# Single substitutions in a minibinder against a transglycosylase SLT domain protein

The target is a transglycosylase SLT domain-containing protein from Gammaproteobacteria.

Target sequence: MNESQISAIATRCAAEHGIPLPILLGVIQVESGDSTWASRYEAHYRWTVNARTGRPLTLTATQARAGRAPDGFPAPDAGEVGYFSTADTEYVHQKTSWGAMQVIGAVAREHGFMHELPMLCDPQYGIDIGARHLARLHDRFGAQHGWAGALDAYNDGTARIERPVDYPHKVARTSPDAKALIFPKPDRAA

Starting binder: SKVEKVGKEAHETLMELAKENPDNPSLKKFADKVLKEAEESKKTGDFDELYKIAQDLAAENSPFDMKIMGAVKTFMEKLDKLEEEAAK

Here is the predicted structure of the unmutated complex.
């Protein structure tokens, strides 16, 4: 898929999810440099989801490092999703960052994405889910911490953000039109 | 003890969330369990039941409830530190 096709998808997703386009393009550039087939195993990631119920199925640090699914970790129900998988495959796929926005598979499951997780490498799915996730983080953290807080949460997955770290600065450097949106000048005292 | 302090902190967080969410009975249930299991973990040196409380709390709630998921994350990270110290 070429740069203009990715840009068109990002434009639609930014409008649909209420994300300033320069921010979304900056995230895409930082995460993959527009490489739609990028994948990266996150061996320590532990915030996995029960693929059959949609509920959290969190791992201990030991279970995350094990490299295989713990007992009782479900695969998707083949009769409902229309494909076959295994618990170990789902475990590994949920702990992998996929595609143009490097969406963690578990995060996609939280948003109800039930296709094969490597399909997040198709930018029509991956950018849509990534933008949806970023919008939700902005809804949660944006009033207090702005887009810098949402971007920090996108990168590190924390539910609590005290200050921006390196990631929001990386996005601003990569997408200069986003800089004033991520780091607005302070208001004058009211 | 360190494990009892971690259990008390988690208890206080869950009780505060329970006040904010009176229709969610699982919060008080897990707040009570965490104190009990922290006392048992002090005696045994085994933190498995405390981890199970965190996992069950997460499983009974929405992944989008960032206050509950944040409490789960904080609790599990503090348990990780205790377990690392105990393994030395």
């Amino acid at each position: 898929m070429n740069e203009s096709q990715i840009s068109a998808i990002a434009t639609r997703c930014a409008a649909e999810h209420g994300i300033p386009l320069p921010i979304l393009l900056g995230v895409i550039q930082v995460e993959s440099g527009d490489s739609t087939w990028a994948s990266r195993y996150e061996a320590h990631y532990r915030w996995t989801v029960n693929a059959r119920t949609g509920r959290p199925l969190t791992l201990t640090a030991t279970q995350a490092r094990a490299g295989r699914a713990p007992d009782g970790f479900p695969a998707p129900d083949a009769g409902e999703v229309g494909y076959f998988s295994t618990a170990d495959t789902e475990y590994v796929h949920q702990k992998t960052s996929w595609g143009a926005m490097q969406v963690i598979g578990a995060v996609a499951r939280e948003h109800g994405f039930m296709h094969e997780l490597p399909m997040l490498c198709d930018p029509q799915y991956g950018i849509d889910i990534g933008a949806r996730h970023l919008a939700r983080l902005h809804d949660r953290f944006g009033a207090q911490h702005g887009w810098a807080g949402a971007l920090d949460a996108y990168n590190d997955g924390t539910a609590r953000i005290e200050r921006p770290v390196d990631y929001p600065h990386k996005v601003a450097r990569t997408s200069p039109d986003a800089k004033a949106l991520i780091f607005p000048k302070p208001d004058r005292a009211a | 003890s360190k494990v009892e302090k971690v259990g008390k902190e988690a208890h206080e967080t869950l009780m505060e969330l329970a006040k904010e969410n009176p229709d969610n009975p699982s919060l008080k249930k897990f707040a009570d369990k965490v104190l009990k299991e922290a006392e048992e973990s002090k005696k045994t040196g085994d933190f498995d039941e405390l981890y199970k409380i965190a996992q069950d709390l997460a499983a009974e709630n929405s992944p989008f409830d960032m206050k509950i998921m944040g409490a789960v994350k904080t609790f599990m990270e503090k348990l990780d530190k205790l377990e690392e110290e105990a393994a030395k």

All structures and binding outcomes here are computed predictions, untested by experiment.

## A58->G

A58, in binder helix 3, grazes target P56 and T58. The A58->G variant shows much poorer predicted binding and is dropped. G58 only brushes P56, and binder M76 loses its packing against target R46 and W47. Glycine may loosen the helix and unsettle distant contacts.

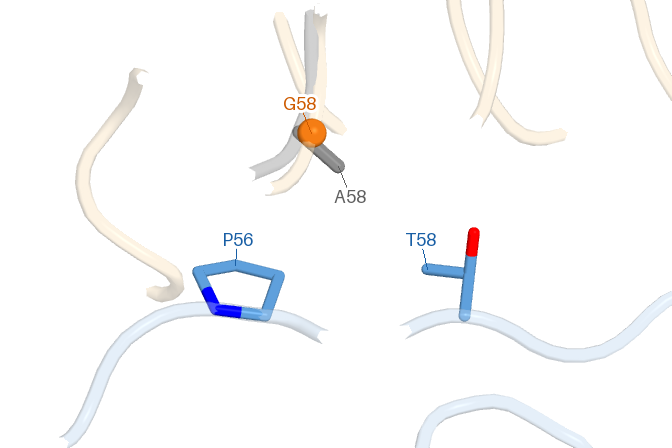
A58->G beside target P56 and T58, with the old side chain gray, the new one orange and target residues blue. Throughout, dashed lines are the polar contacts of just the one model drawn; a bond that most other predictions lack is treated as absent in the text.

## N61->D

Binder loop residue N61 lightly touches target R55 and P56. Due to N61->D, the predicted interaction is severely undermined, so N61 stays. D61 forms no salt bridge with R55, and the loop apparently shifts: binder P63 leaves target P56 and E110, while binder F64 trades target H111 for V49, G54 and R55.

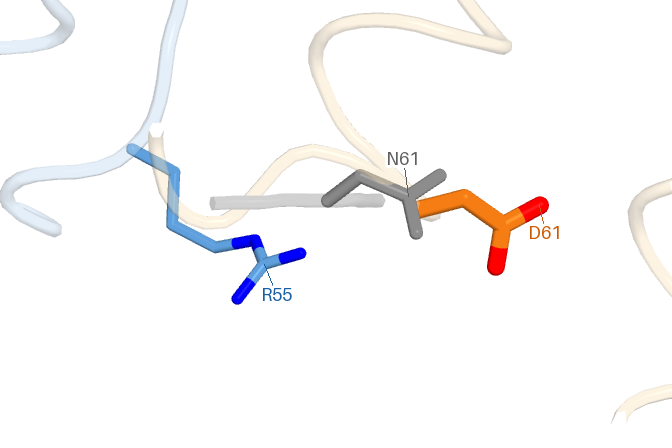
N61->D beside target R55.

## A58->Y

Tyrosine replaces the small binder alanine bordering target P56 and T58. With A58->Y, the binder is predicted to bind far less readily, and the template is retained. The binder docks differently, with Y58 against target G157. Alanine probably offers both helix stability, unlike glycine, and a compact fit, unlike tyrosine.

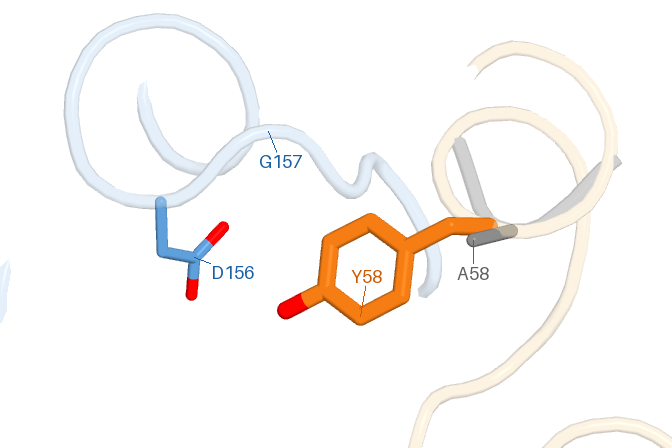
A58->Y near target D156 and G157, with the old binder superposed on the new pose.

## E60->P

E60, in binder helix 3, hydrogen-bonds through its backbone to target R55. The E60->P variant is expected to associate far less readily than the template and is discarded. No reliable docking emerges. Proline likely distorts the helix end that presents this backbone to R55.

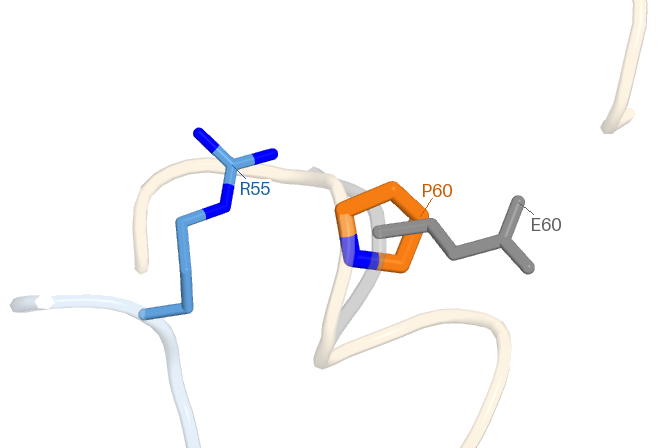
E60->P beside target R55, with the variant superposed on the template's pose.

## F64->K

Binder loop residue F64 rests against target E110, H111 and R136. The F64->K variant is a weaker predicted binder than the template, so F64 remains. K64 keeps only R136, bringing like charges together. Binder A58 gains packing on target P56, and binder M66 on R136, but these apparently cannot make up for the ring.

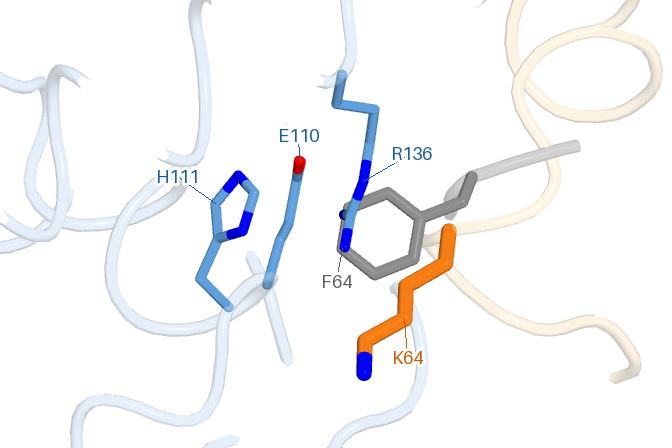
F64->K among target E110, H111 and R136.

## F64->D

Aspartate now replaces the binder ring that contacts target E110, H111 and R136. The F64->D variant shows much poorer predicted binding and is set aside. The model cannot place it with confidence. Since both charges do worse here, the site probably favors a broad, nonpolar surface.

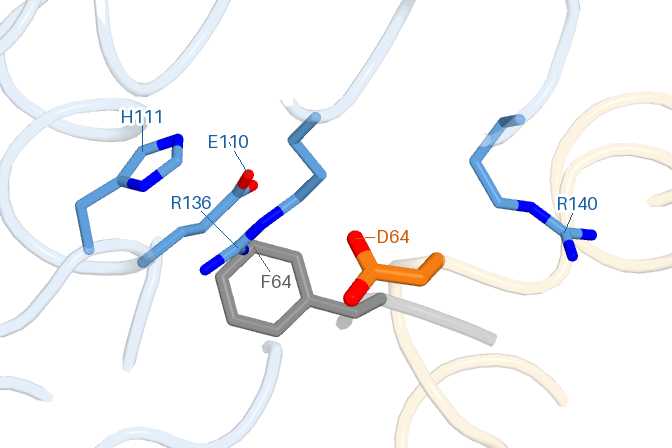
F64->D with target E110, H111, R136 and R140.

## P63->M

P63, in the binder loop, sits against target P56 and E110. Due to P63->M, the modelled interaction is undermined, and the template stands. M63 keeps both partners and adds target V49, so the contacts do not explain the decline. Losing proline's rigidity may carry a cost.

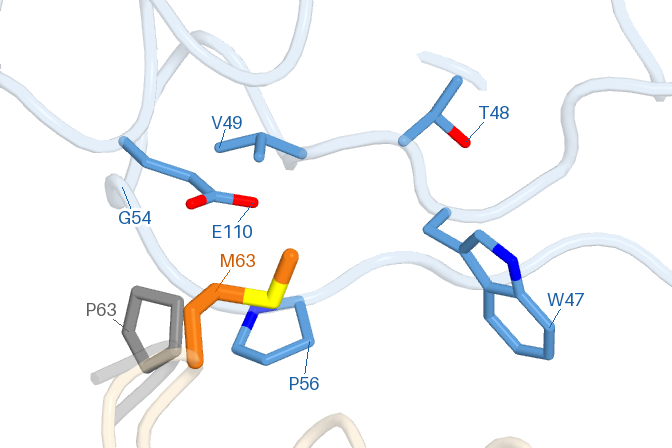
P63->M with target W47, V49, P56 and E110.

## K67->D

K67, in binder helix 4, makes glancing contact with target R140. With K67->D, the binder is predicted to bind more readily, and this variant becomes the template. D67 forms a salt bridge with R140, and binder M66 gains packing against target L137. Turning a likely repulsion into an attraction plausibly explains the gain.

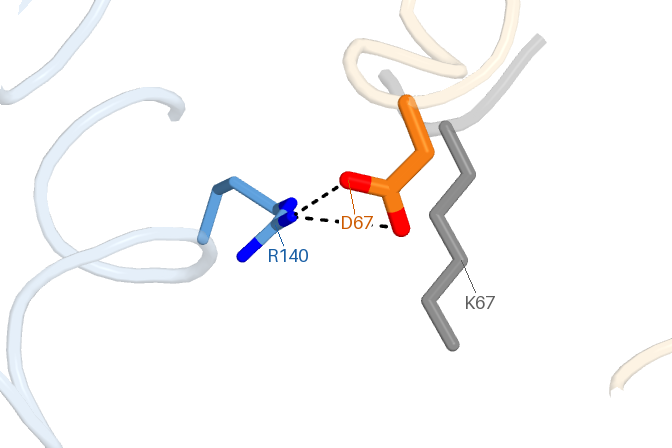
K67->D beside target R140.

## M66->T

M66, in binder helix 4, lies against target L137, R140 and F141. The M66->T variant is expected to associate about as readily as the template and is not adopted. The shorter T66 gives up L137 but holds R140 and F141, which seems enough to maintain the fit.

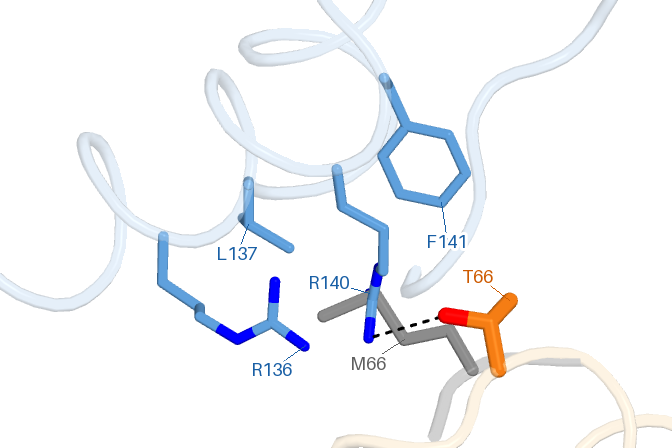
M66->T among target R136, L137, R140 and F141.

## P63->E

Glutamate replaces the binder proline that meets target P56 and E110. The P63->E variant is a far weaker predicted binder than the template and is dropped. E63 merely skims target G54, R55 and P56. Repulsion from target E110 may push it away, on top of any cost of a looser loop.

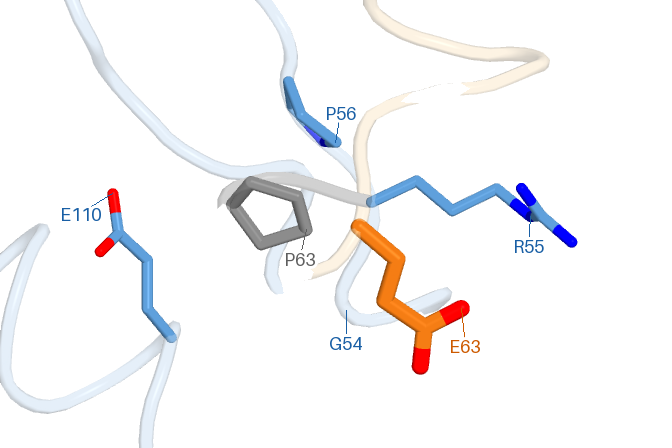
P63->E with target G54, R55, P56 and E110.

## G70->E

G70, in binder helix 4, has no consistent target partner. The G70->E variant shows better predicted binding and becomes the template, with D67 retained. E70 reaches target R160 to form a salt bridge, although binder M76 loses contact with target R46. The charge pair probably helps, and replacing glycine may also steady the helix.

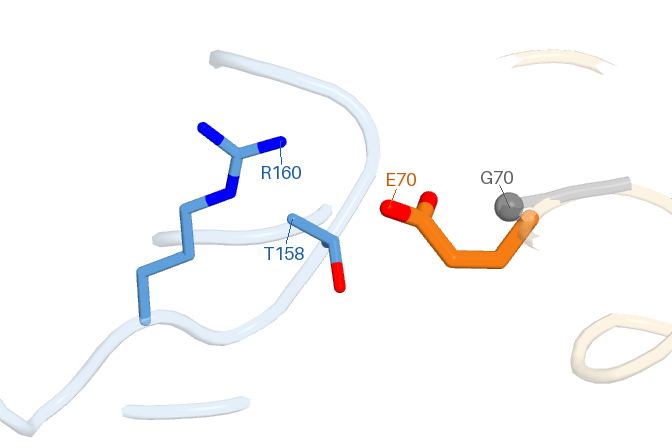
G70->E near target T158 and R160.

## M66->Y

In the current template, binder M66 contacts target R136, L137 and R140. Due to M66->Y, the predicted interaction is reinforced, and Y66 joins D67 and E70 in the template. Its partners are unchanged, so they alone do not explain the gain. A flat ring may cover the leucine and arginine side chains more fully than methionine or threonine can.

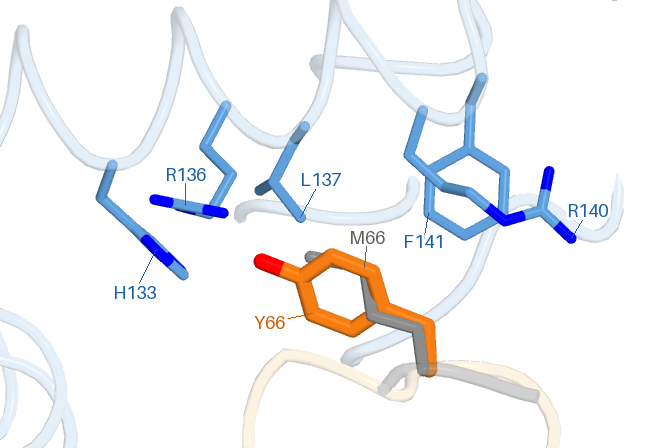
M66->Y among target H133, R136, L137, R140 and F141.

## E60->A

Alanine replaces binder E60, whose backbone hydrogen-bonds to target R55. With E60->A, the binder is predicted to bind much as before, so E60 is kept. A60 preserves the bond, and the backbone of binder N61 adds another to R55. Together with the proline result, this suggests that backbone shape matters more here than charge.

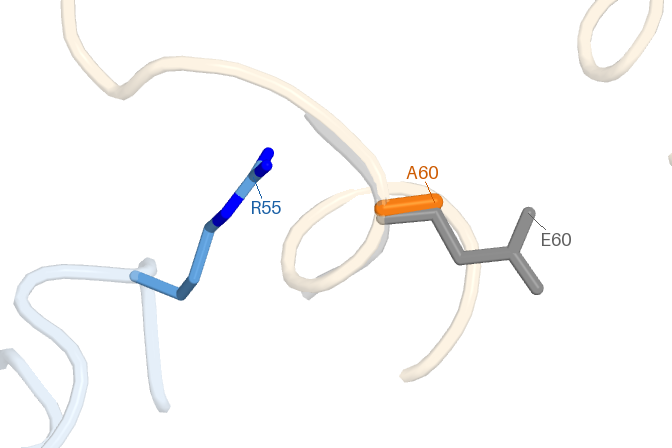
E60->A beside target R55.

## K73->L

K73, in binder helix 4, lies against target W47. The K73->L variant is expected to associate far less readily than the template and is discarded. It yields no trustworthy binding arrangement, leaving the reason uncertain. Lysine can lay its long chain and positive charge over a tryptophan ring, which branched, neutral leucine may be unable to mimic.

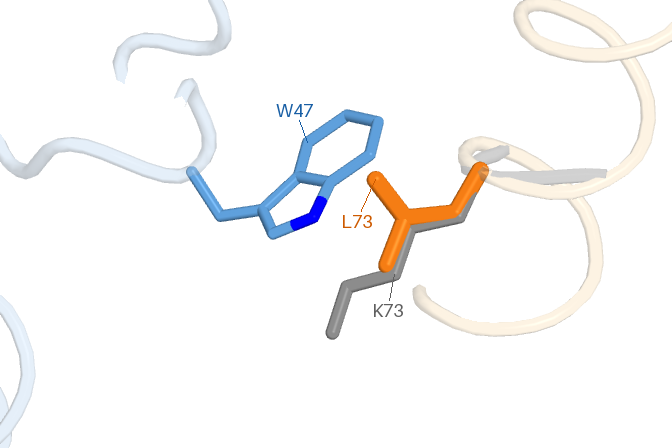
K73->L beside target W47, with the variant superposed on the template's pose.

## D56->E

D56, in binder helix 3, makes no lasting contact with the target. The D56->E variant is essentially no different from the template in predicted binding and is not carried forward. E56 also finds no partner, as might be expected for a conservative substitution outside the interface.

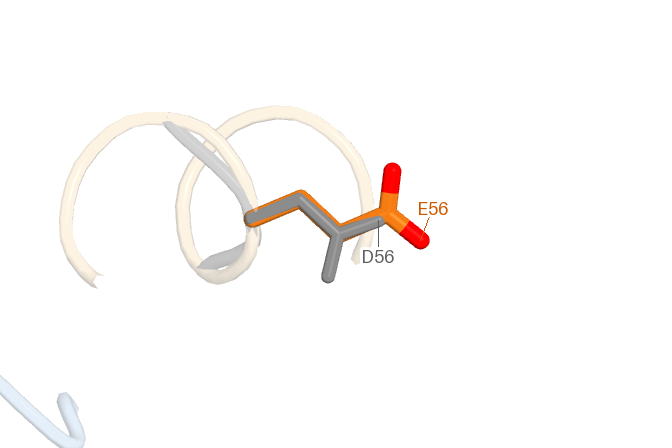
D56->E, with no target residue close enough to be drawn.

## P63->W

Tryptophan replaces binder P63, which still rests on target P56 and E110. The P63->W variant shows roughly unchanged predicted binding, so P63 stays. W63 keeps both partners, adds target W47 and T58, and hydrogen-bonds to the backbone of target T48. These additions may only offset the lost rigidity, something methionine and glutamate did not manage on earlier templates.

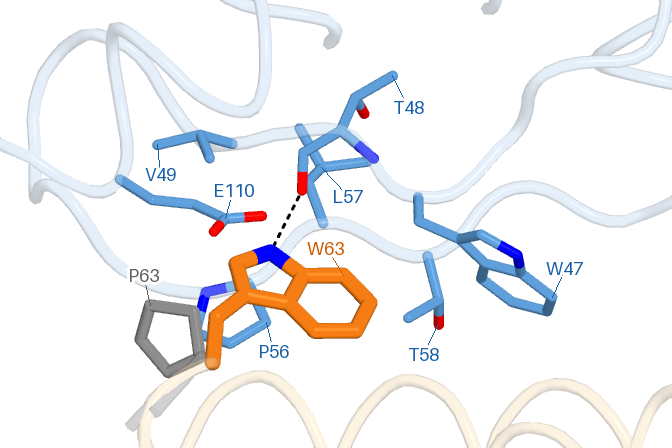
P63->W with target W47, T48, P56, T58 and E110.

## The resulting design

The best design combines K67->D, G70->E and M66->Y. Its predicted binding is far better than that of the starting binder, and its interface is modelled with confidence.

Final binder: SKVEKVGKEAHETLMELAKENPDNPSLKKFADKVLKEAEESKKTGDFDELYKIAQDLAAENSPFDYDIMEAVKTFMEKLDKLEEEAAK

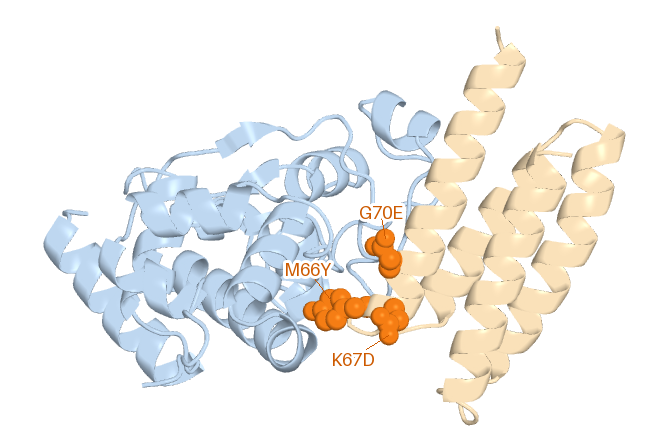
The final complex, with the target pale blue, the binder pale orange and the substituted side chains as orange spheres.

## What this target wants from a binder

The predictions favor acidic and aromatic side chains in binder helix 4, facing the target's arginines. D67 pairs with target R140, while Y66 covers target R136, L137 and R140. Glutamate is also favored at binder position 70, although its salt bridge to target R160 is not among the final model's contacts. Further along, binder K73 is preferred to leucine against target W47.

In the binder loop, the predictions favor aromatic F64 against target E110, H111 and R136, and compact P63 against target P56 and E110, with tryptophan a tolerated alternative at 63. Helix 3 does best with small A58 and a backbone at position 60 that can hydrogen-bond to target R55.

Other contacts persist but were never varied: binder Y51 with target T60, binder Q55 with target T58 and Q63, binder M69 with target P56, and binder D80 with target R46.

The predictions disfavor glycine or tyrosine at binder position 58, proline at 60, aspartate at 61, methionine or glutamate at 63, and lysine or aspartate at 64. Added negative charge appears useful where it forms a salt bridge from helix 4, but costly in the loop.